A phenylalanine lies exposed on a strand of the cold shock domain-containing protein from Bradyrhizobium, with two more phenylalanines and a histidine nearby and charged residues around them. This surface is the target, and the binder is a nanobody (VHH).

Target sequence: MPKGMVKLFKEDKGFGFIKPDTGGEDIFFHVTSLLPGVTPRPGDRVTFELGVDRRTGRSRADKVMMG

Starting nanobody: EVQLVESGGGLVQPGGSLRLSCAASGFTDFDDYTYWVRQAPGKGLEWVATINYDGDSAYYVDSVKGRFTISRDNAKKSLYLQMNSLRAEDTAVYYCARLTLYYDSSGYLSGFDLYRGQGTLVTVSS

Modelled complex:
């Protein structure tokens, strides 16, 4: 499972970004991809599935969990 | 050009129900980044609910959990909000909104915007 660190969470807009441990571009996540009870803050470590954004073709994070 | 048209608002007594609809046009795709948001009199914009493209994962603000249900119909490019057990504090203009992200030439986020329709008024009053 890919891992990273929350770089940004715009709670009032329902999205954020993860800096992946493997490097490269920051990975977008939407609040609908957070597992229940997950409230990420900048600096939190997370585990996620790698998916693809339908609109842009860019990578995005799915099933985001703490740890 | 994107258009979002909300409908279904009205006056309802506390405990009542309403179903809001949002029709999208001008998109080639009706994606994961569409929300119901609301603005109560004298307050800022509050997101209420959003749902993923496949319709199997939805997220709600705590104040509406268990009372509101978001759904979507991708063939009709439509978003819906079933509102049950309505309360006076649910009184607001409800908007269908779409998140747009802007990226710089290096592929990093450079900005974002939340485009919304004209809204539909929900008034919950006895």
């Amino acid at each position: 499972m890919p891992k990273g660190m929350v770089k940004l969470f715009k709670e009032d807009k329902g999205f954020g970004f993860i800096k992946p441990d493997t490097g490269g571009e920051d990975i977008f996540f939407h609040v609908t991809s957070l597992l229940p009870g997950v409230t990420p803050r900048p600096g939190d470590r997370v585990t996620f599935e790698l998916g693809v954004d339908r609109r842009t073709g860019r990578s995005r994070a799915d099933k985001v969990m703490m740890g | 050009e994107v258009q979002l048209v909300e409908s279904g608002g009205g006056l309802v007594q506390p405990g009542g129900s309403l179903r809001l609809s949002c029709a999208a046009s001008g998109f080639t795709d009706f994606d994961d980044y569409t929300y119901w948001v609301r603005q109560a009199p004298g307050k800022g914009l509050e997101w209420v609910a959003t749902i993923n493209y496949d319709g199997d994962s939805a997220y709600y603000v705590d104040s509406v959990k268990g009372r509101f249900t978001i759904s979507r119909d991708n063939a009709k490019k439509s978003l819906y909000l079933q509102m049950n057990s309505l309360r006076a504090e649910d009184t607001a203009v409800y908007y269908c909104a779409r998140l747009t992200l802007y990226y710089d030439s290096s592929g990093y986020l450079s900005g974002f915007d939340l485009y919304r329709g004209q809204g539909t008024l929900v008034t919950v009053s006895s």

Every structure and binding outcome described here is a computed prediction, not a measurement. Residues are numbered sequentially along each chain, not by an antibody scheme. Each round makes a change to the template, meaning the best design so far, and is judged against it.

## Round 1: position 50

What happens with histidine in place of Thr50, in the nanobody's CDR2?

Result: Predicted affinity falls, and threonine stays. Thr50 rests against the target's His30. A bulkier ring may not fit there, but the variant cannot be placed on the target with confidence, so crowding is only a guess.

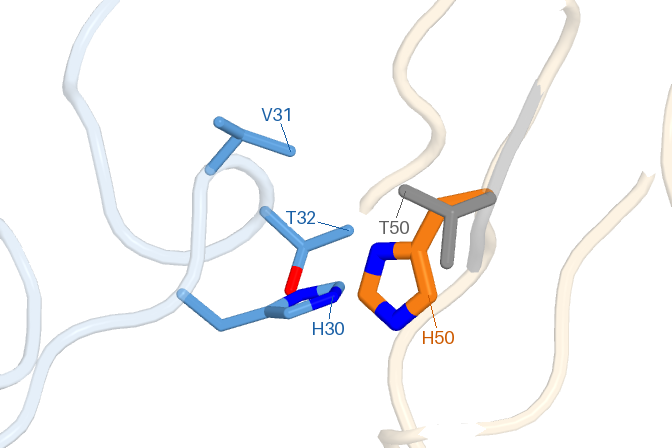
Histidine in place of Thr50, overlaid on the template's pose near target His30, Val31 and Thr32, with the old side chain gray, the new one orange and target residues blue. These views use one predicted model apiece and draw its polar contacts as dashes; a bond that most other predictions lack is treated as absent in the text.

## Round 2: position 59

How does the design fare with leucine in place of Tyr59, also in CDR2?

Result: This is a predicted loss, so the template keeps tyrosine. Tyr59 lies against the target's Val31. Leucine would seem a reasonable partner for valine, yet no reliable binding arrangement emerges. The reach, flat ring or hydroxyl of tyrosine may be needed.

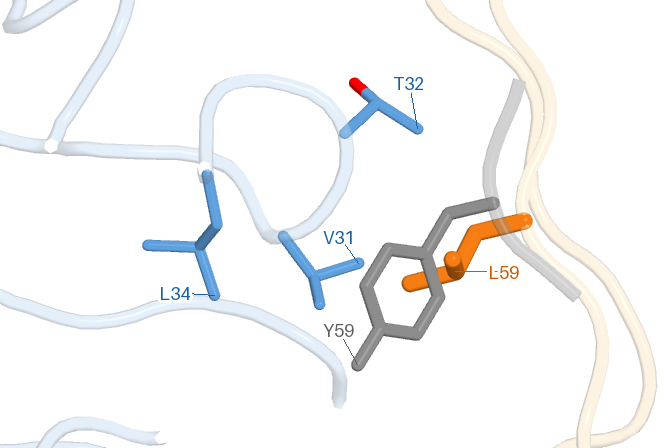
Leucine in place of Tyr59, with target Val31, Thr32 and Leu34.

## Round 3: position 99

What follows from histidine in place of Leu99, in CDR3?

Result: Predicted affinity drops, and the change is set aside. Leu99 touches the target's Phe15, while its backbone hydrogen-bonds to target Arg55. The variant's placement is uncertain, but a polar ring plausibly covers Phe15 less well than leucine does.

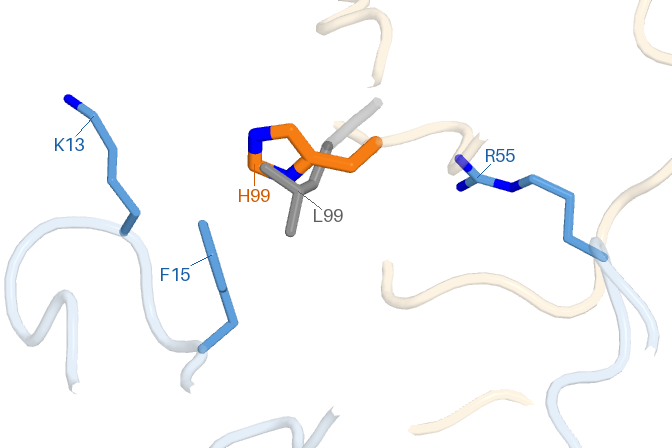
Histidine in place of Leu99, overlaid on the template's pose near target Lys13, Phe15 and Arg55.

## Round 4: position 101

What does valine in place of Leu101 do in CDR3?

Result: Predicted affinity is about the same, and the template stands. Leucine contacts the target's Phe15 and Phe28, whereas valine contacts Phe17 and Phe28. Either hydrophobic side chain seems able to find partners on this broad aromatic patch.

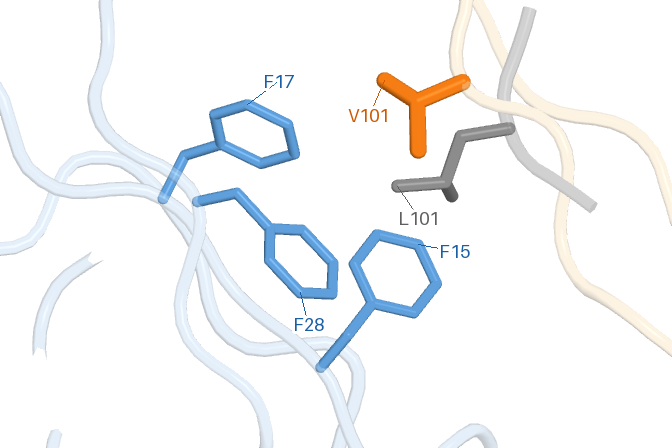
Valine in place of Leu101, with target Phe15, Phe17 and Phe28.

## Round 5: position 109

Farther along CDR3, what comes of tyrosine in place of Leu109?

Result: A large predicted gain makes this the new template. Leucine contacts only Phe17 on the target. Tyrosine keeps that contact and reaches Leu8, Lys10 and Phe15, while its backbone forms a hydrogen bond with target Asp26. The broad ring probably covers nonpolar surface that leucine leaves open, which can include the hydrocarbon stem of a lysine.

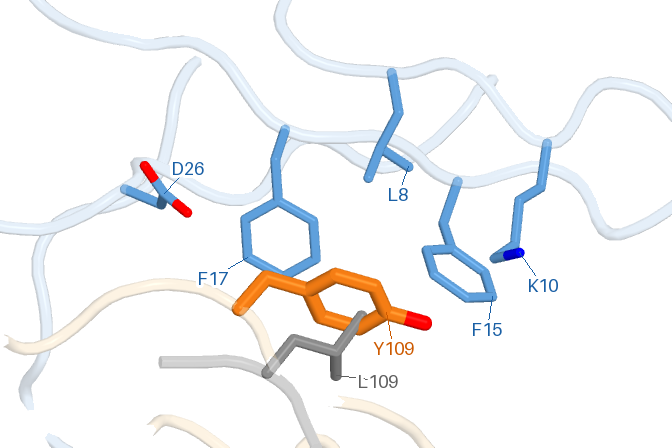
Tyrosine in place of Leu109, with target Leu8, Lys10, Phe15, Phe17 and Asp26.

## Round 6: position 109

How does the same spot respond to methionine in place of Tyr109?

Result: Predicted affinity falls steeply, and tyrosine remains. Where Tyr109 spans the target's Leu8, Lys10, Phe15 and Phe17, methionine yields no trustworthy model of the complex. Taken with leucine, this suggests that being hydrophobic is not enough and that a rigid, flat ring matters.

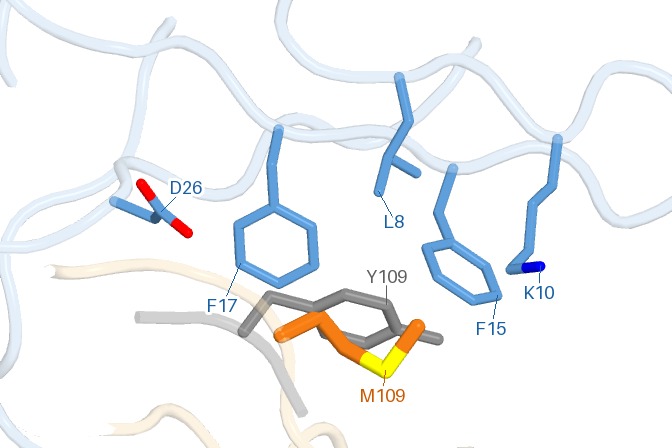
Methionine in place of Tyr109, overlaid on the template's pose near target Leu8, Lys10, Phe15, Phe17 and Asp26.

## Round 7: position 103

What is the effect of glutamate in place of Tyr103, in CDR3?

Result: The predicted loss is large, and the change is dropped. Tyr103 leans on the target's Phe17 and Arg58. Glutamate forms a salt bridge with Arg58, but gives up Phe17 and brings its negative charge close to target Glu25. Elsewhere, nanobody Gly107 loses its backbone hydrogen bond to target Asp26, and nanobody Tyr35 gains a hydrogen bond to target His30. The new polar contacts apparently cannot offset the repulsion and lost packing.

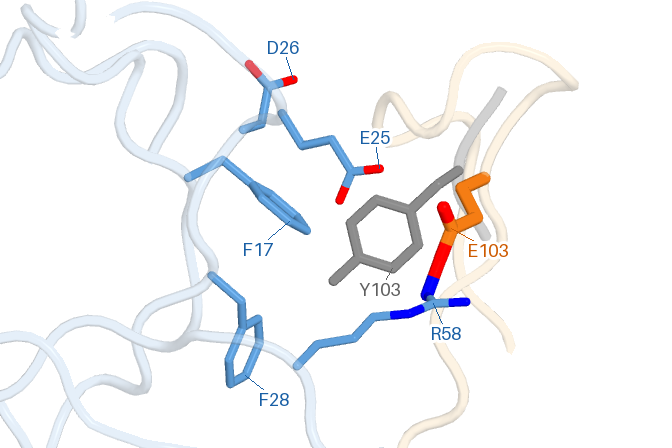
Glutamate in place of Tyr103, with target Phe17, Glu25, Asp26, Phe28 and Arg58.

## Round 8: position 52

Back in CDR2, what happens with leucine in place of Asn52?

Result: Predicted affinity falls sharply, so asparagine stays. Asn52 sits against the target's Thr32. Leucine is similar in size but nonpolar, and may suit the threonine's surroundings less well than an amide. With no dependable placement for the variant, that reading is tentative.

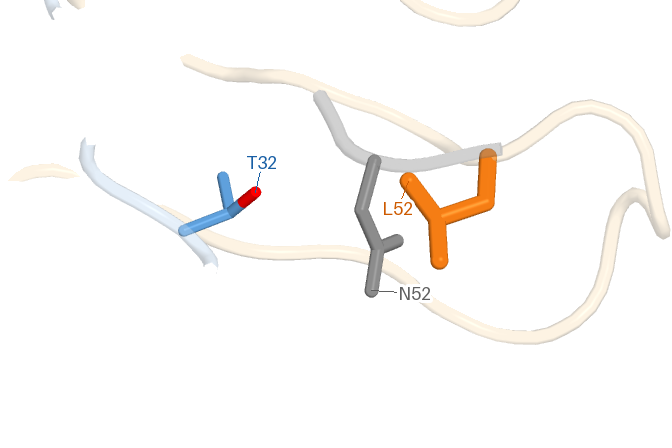
Leucine in place of Asn52, with target Thr32.

## Round 9: position 57

What does threonine in place of Ser57 do in the same loop?

Result: It brings a predicted loss, and serine is kept. Both side chains touch the target's Thr32, so the contacts do not explain the difference. The extra methyl group may be awkward to accommodate.

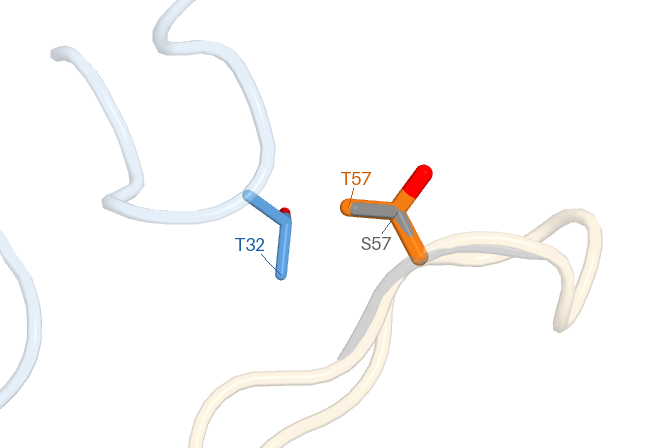
Threonine in place of Ser57, with target Thr32.

## Round 10: position 33

In CDR1, how does glutamine in place of Tyr33 fare?

Result: Predicted affinity rises, and the variant becomes the template. Tyrosine lies against the target's Phe28, Asp53 and Arg55 and hydrogen-bonds to Asp53. Glutamine retains just the Phe28 contact and the hydrogen bond. A slimmer, more flexible side chain may make these interactions with less strain, so touching more residues need not be an advantage.

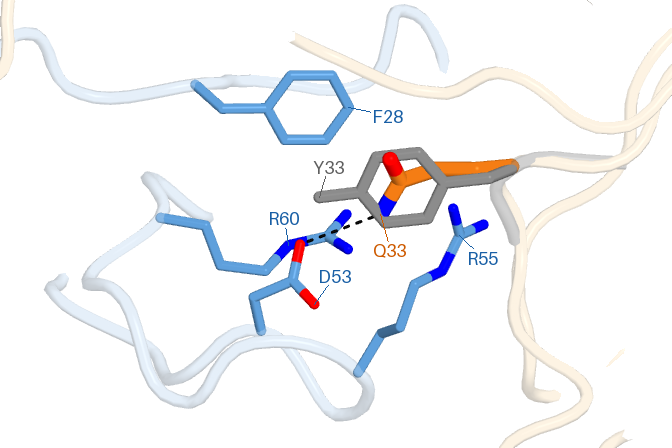
Glutamine in place of Tyr33, with target Phe28, Asp53, Arg55 and Arg60.

## Round 11: position 52

What comes of isoleucine in place of Asn52, in CDR2?

Result: A large predicted loss leaves the template as it is. Isoleucine only grazes the target's Thr32, against which asparagine rests, and nanobody Tyr59 now contacts that threonine. In CDR1, Asp32 loses its packing and backbone hydrogen bond with target His30, although Asp31 is no longer near the like charge of target Asp53. Both hydrophobic replacements at 52 fare badly, suggesting that asparagine's polarity or shape helps seat the loops.

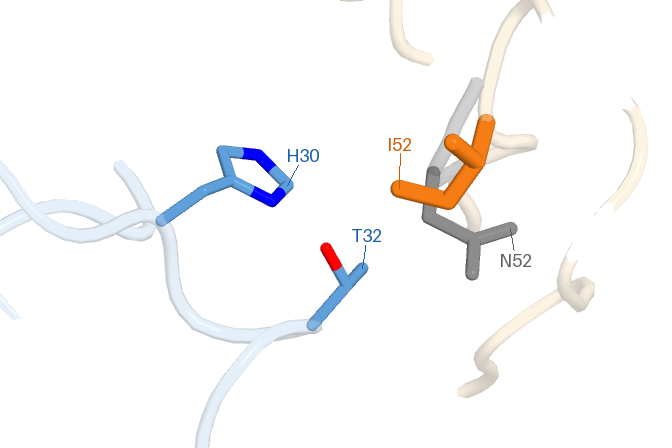
Isoleucine in place of Asn52, with target His30 and Thr32.

## Round 12: position 100

What is the effect of leucine in place of Thr100, in CDR3?

Result: Predicted affinity holds roughly level, and threonine stays. Thr100 merely brushes the target's Arg55, and leucine makes no consistent contact. This side chain appears to contribute little, although both its neighbours engage the aromatic patch.

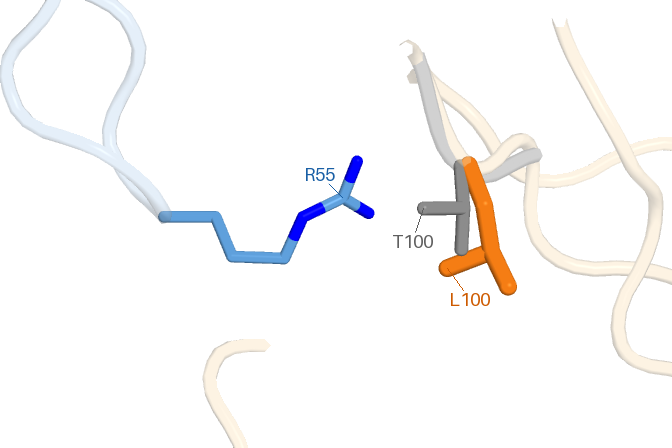
Leucine in place of Thr100, with target Arg55.

## Round 13: position 34

What happens with isoleucine in place of Thr34, in CDR1?

Result: There is a predicted gain, and isoleucine joins the template. Neither residue makes lasting contact with the target, so direct contacts do not explain it. Nanobody Tyr59 does pick up a contact with target Gly14. Isoleucine may pack better within the nanobody and so adjust its binding loops.

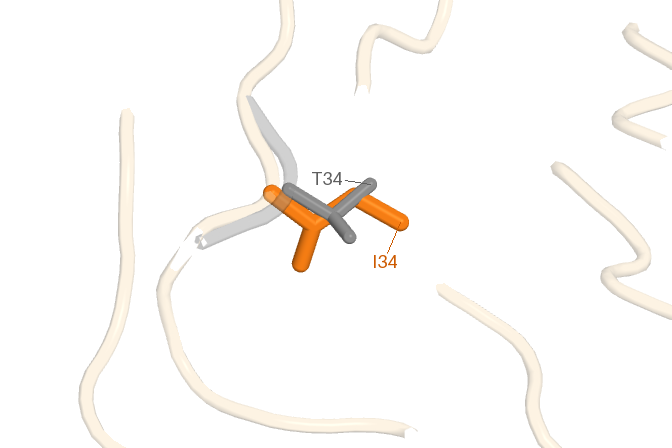
Isoleucine in place of Thr34, with no target residue close enough to be drawn.

## Round 14: position 32

How does histidine in place of Asp32 play out in the same loop?

Result: Predicted affinity falls a long way, and aspartate is retained. Asp32 forms a salt bridge with the target's Arg60 and meets target His30 through both packing and a backbone hydrogen bond. Histidine lacks the negative charge and holds none of these contacts. The nanobody also loses the hydrogen bonds from Gln33 to target Asp53 and from the Leu99 backbone to target Arg55, along with the contact between its Tyr59 and target Gly14. Asp32 therefore looks like an anchor for the wider interface.

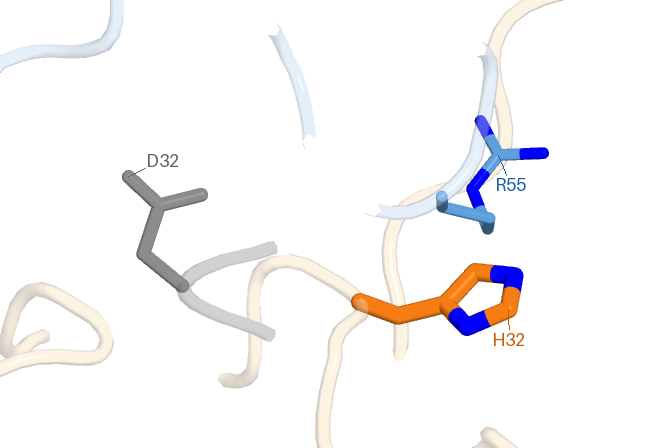
Histidine in place of Asp32, with the template overlaid on the variant's pose near target Arg55.

## Round 15: position 108

In CDR3, what follows from leucine in place of Tyr108?

Result: Little changes in predicted affinity, and the template keeps tyrosine. Both residues rest against the target's Asp26, a contact that seems to need neither the ring nor its hydroxyl.

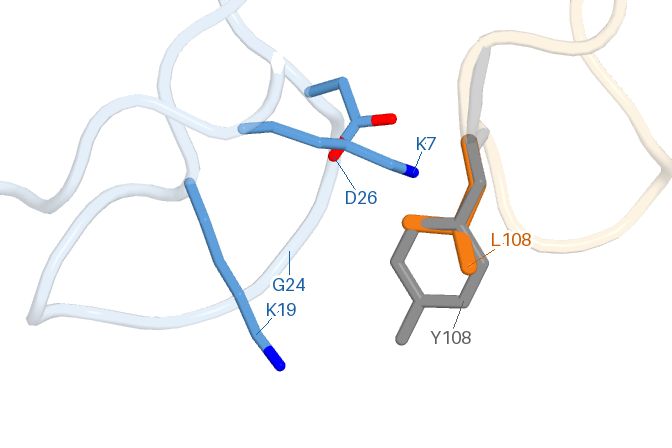
Leucine in place of Tyr108, with target Lys7, Lys19, Gly24 and Asp26.

## Round 16: position 109

One residue along, what does phenylalanine in place of Tyr109 do?

Result: The two are about even in predicted affinity, so tyrosine stays. Phenylalanine preserves the contacts with the target's Leu8, Lys10, Phe15 and Phe17. It no longer packs against target Asp26, but the hydrogen bond to that residue survives because it comes from the nanobody's backbone. Since only the hydroxyl is removed, the ring is the likely source of the predicted gain in round 5.

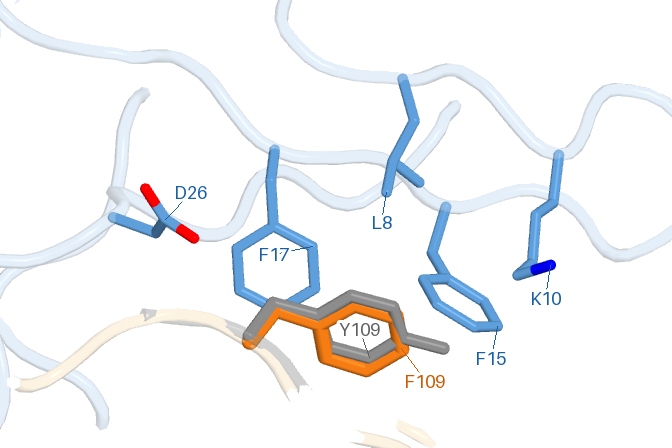
Phenylalanine in place of Tyr109, with target Leu8, Lys10, Phe15, Phe17 and Asp26.

## Round 17: position 33

How does the design respond to valine in place of Gln33, in CDR1?

Result: Predicted affinity falls, and glutamine remains. Valine touches the target's His30 instead of Phe28, and its side chain cannot replace the hydrogen bond to target Asp53. The nanobody's Asp32 and Tyr59 lose their packing against target His30 and Gly14 respectively, while its Tyr35 gains a hydrogen bond to the backbone of target Lys13. Reach and a hydrogen-bond donor, which glutamine and tyrosine share, seem useful here.

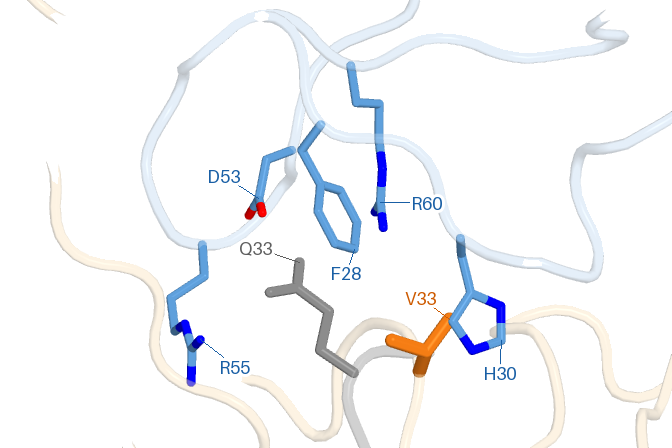
Valine in place of Gln33, with target Phe28, His30, Asp53, Arg55 and Arg60.

## Round 18: position 99

What comes of phenylalanine in place of Leu99, in CDR3?

Result: The change gives a large predicted loss and is not kept. Phenylalanine maintains the contact with target Phe15 and the backbone hydrogen bond to target Arg55, and also reaches target Lys13. Around it, however, the interface shifts. Framework Trp47 trades the target's Phe15 for Asp12 and Gly14, nanobody Tyr35 hydrogen-bonds to the backbone of target Lys13, and CDR2's Asn52 and Ser57 both let go of target Thr32. The larger ring may push the nanobody out of position. Histidine also fares worse here, consistent with a space shaped for leucine.

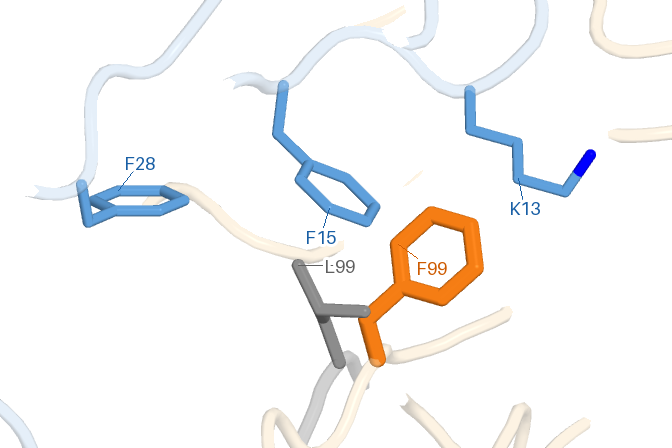
Phenylalanine in place of Leu99, with target Lys13, Phe15 and Phe28.

## What the target wants

The best design is the template from round 13, which carries tyrosine in place of Leu109, glutamine in place of Tyr33 and isoleucine in place of Thr34. It shows a large predicted gain over the start, and its interface is modelled with confidence.

Final nanobody: EVQLVESGGGLVQPGGSLRLSCAASGFTDFDDQIYWVRQAPGKGLEWVATINYDGDSAYYVDSVKGRFTISRDNAKKSLYLQMNSLRAEDTAVYYCARLTLYYDSSGYYSGFDLYRGQGTLVTVSS

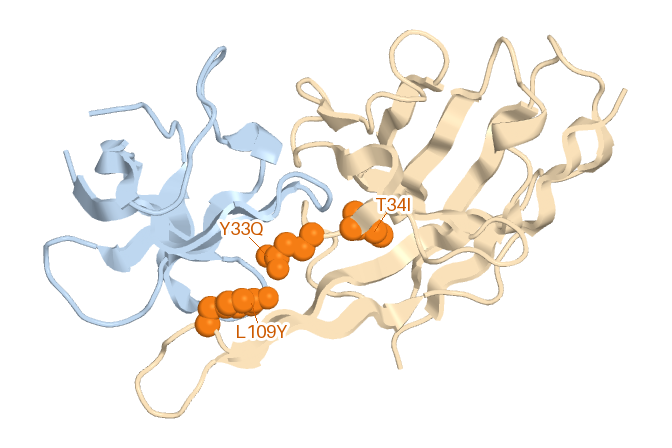
The whole final complex, with the target pale blue, the nanobody pale orange and the side chains that differ from the start as orange spheres.

The predictions favor a CDR3 that covers the target's Phe15, Phe17 and Phe28 with well-fitted nonpolar side chains. On the nanobody, that means tyrosine or phenylalanine at 109, leucine at 99, leucine or valine at 101, and tyrosine at 103. Positions 100 and 108 are more forgiving, and each accepts leucine.

Around this core, they favor aspartate at 32 to pair with target Arg60, glutamine at 33 to span target Phe28 and Asp53, and isoleucine at 34 as indirect support. In CDR2, they prefer the small polar Thr50, Asn52 and Ser57 against the target's His30 and Thr32, with tyrosine retained at 59.

They argue against leucine or methionine at 109, rings at 99, added bulk at 50 or 57, branched hydrophobic residues at 52, leucine at 59, valine at 33 and histidine at 32. They also disfavor glutamate at 103, whose salt bridge comes at the price of aromatic packing and a like charge nearby.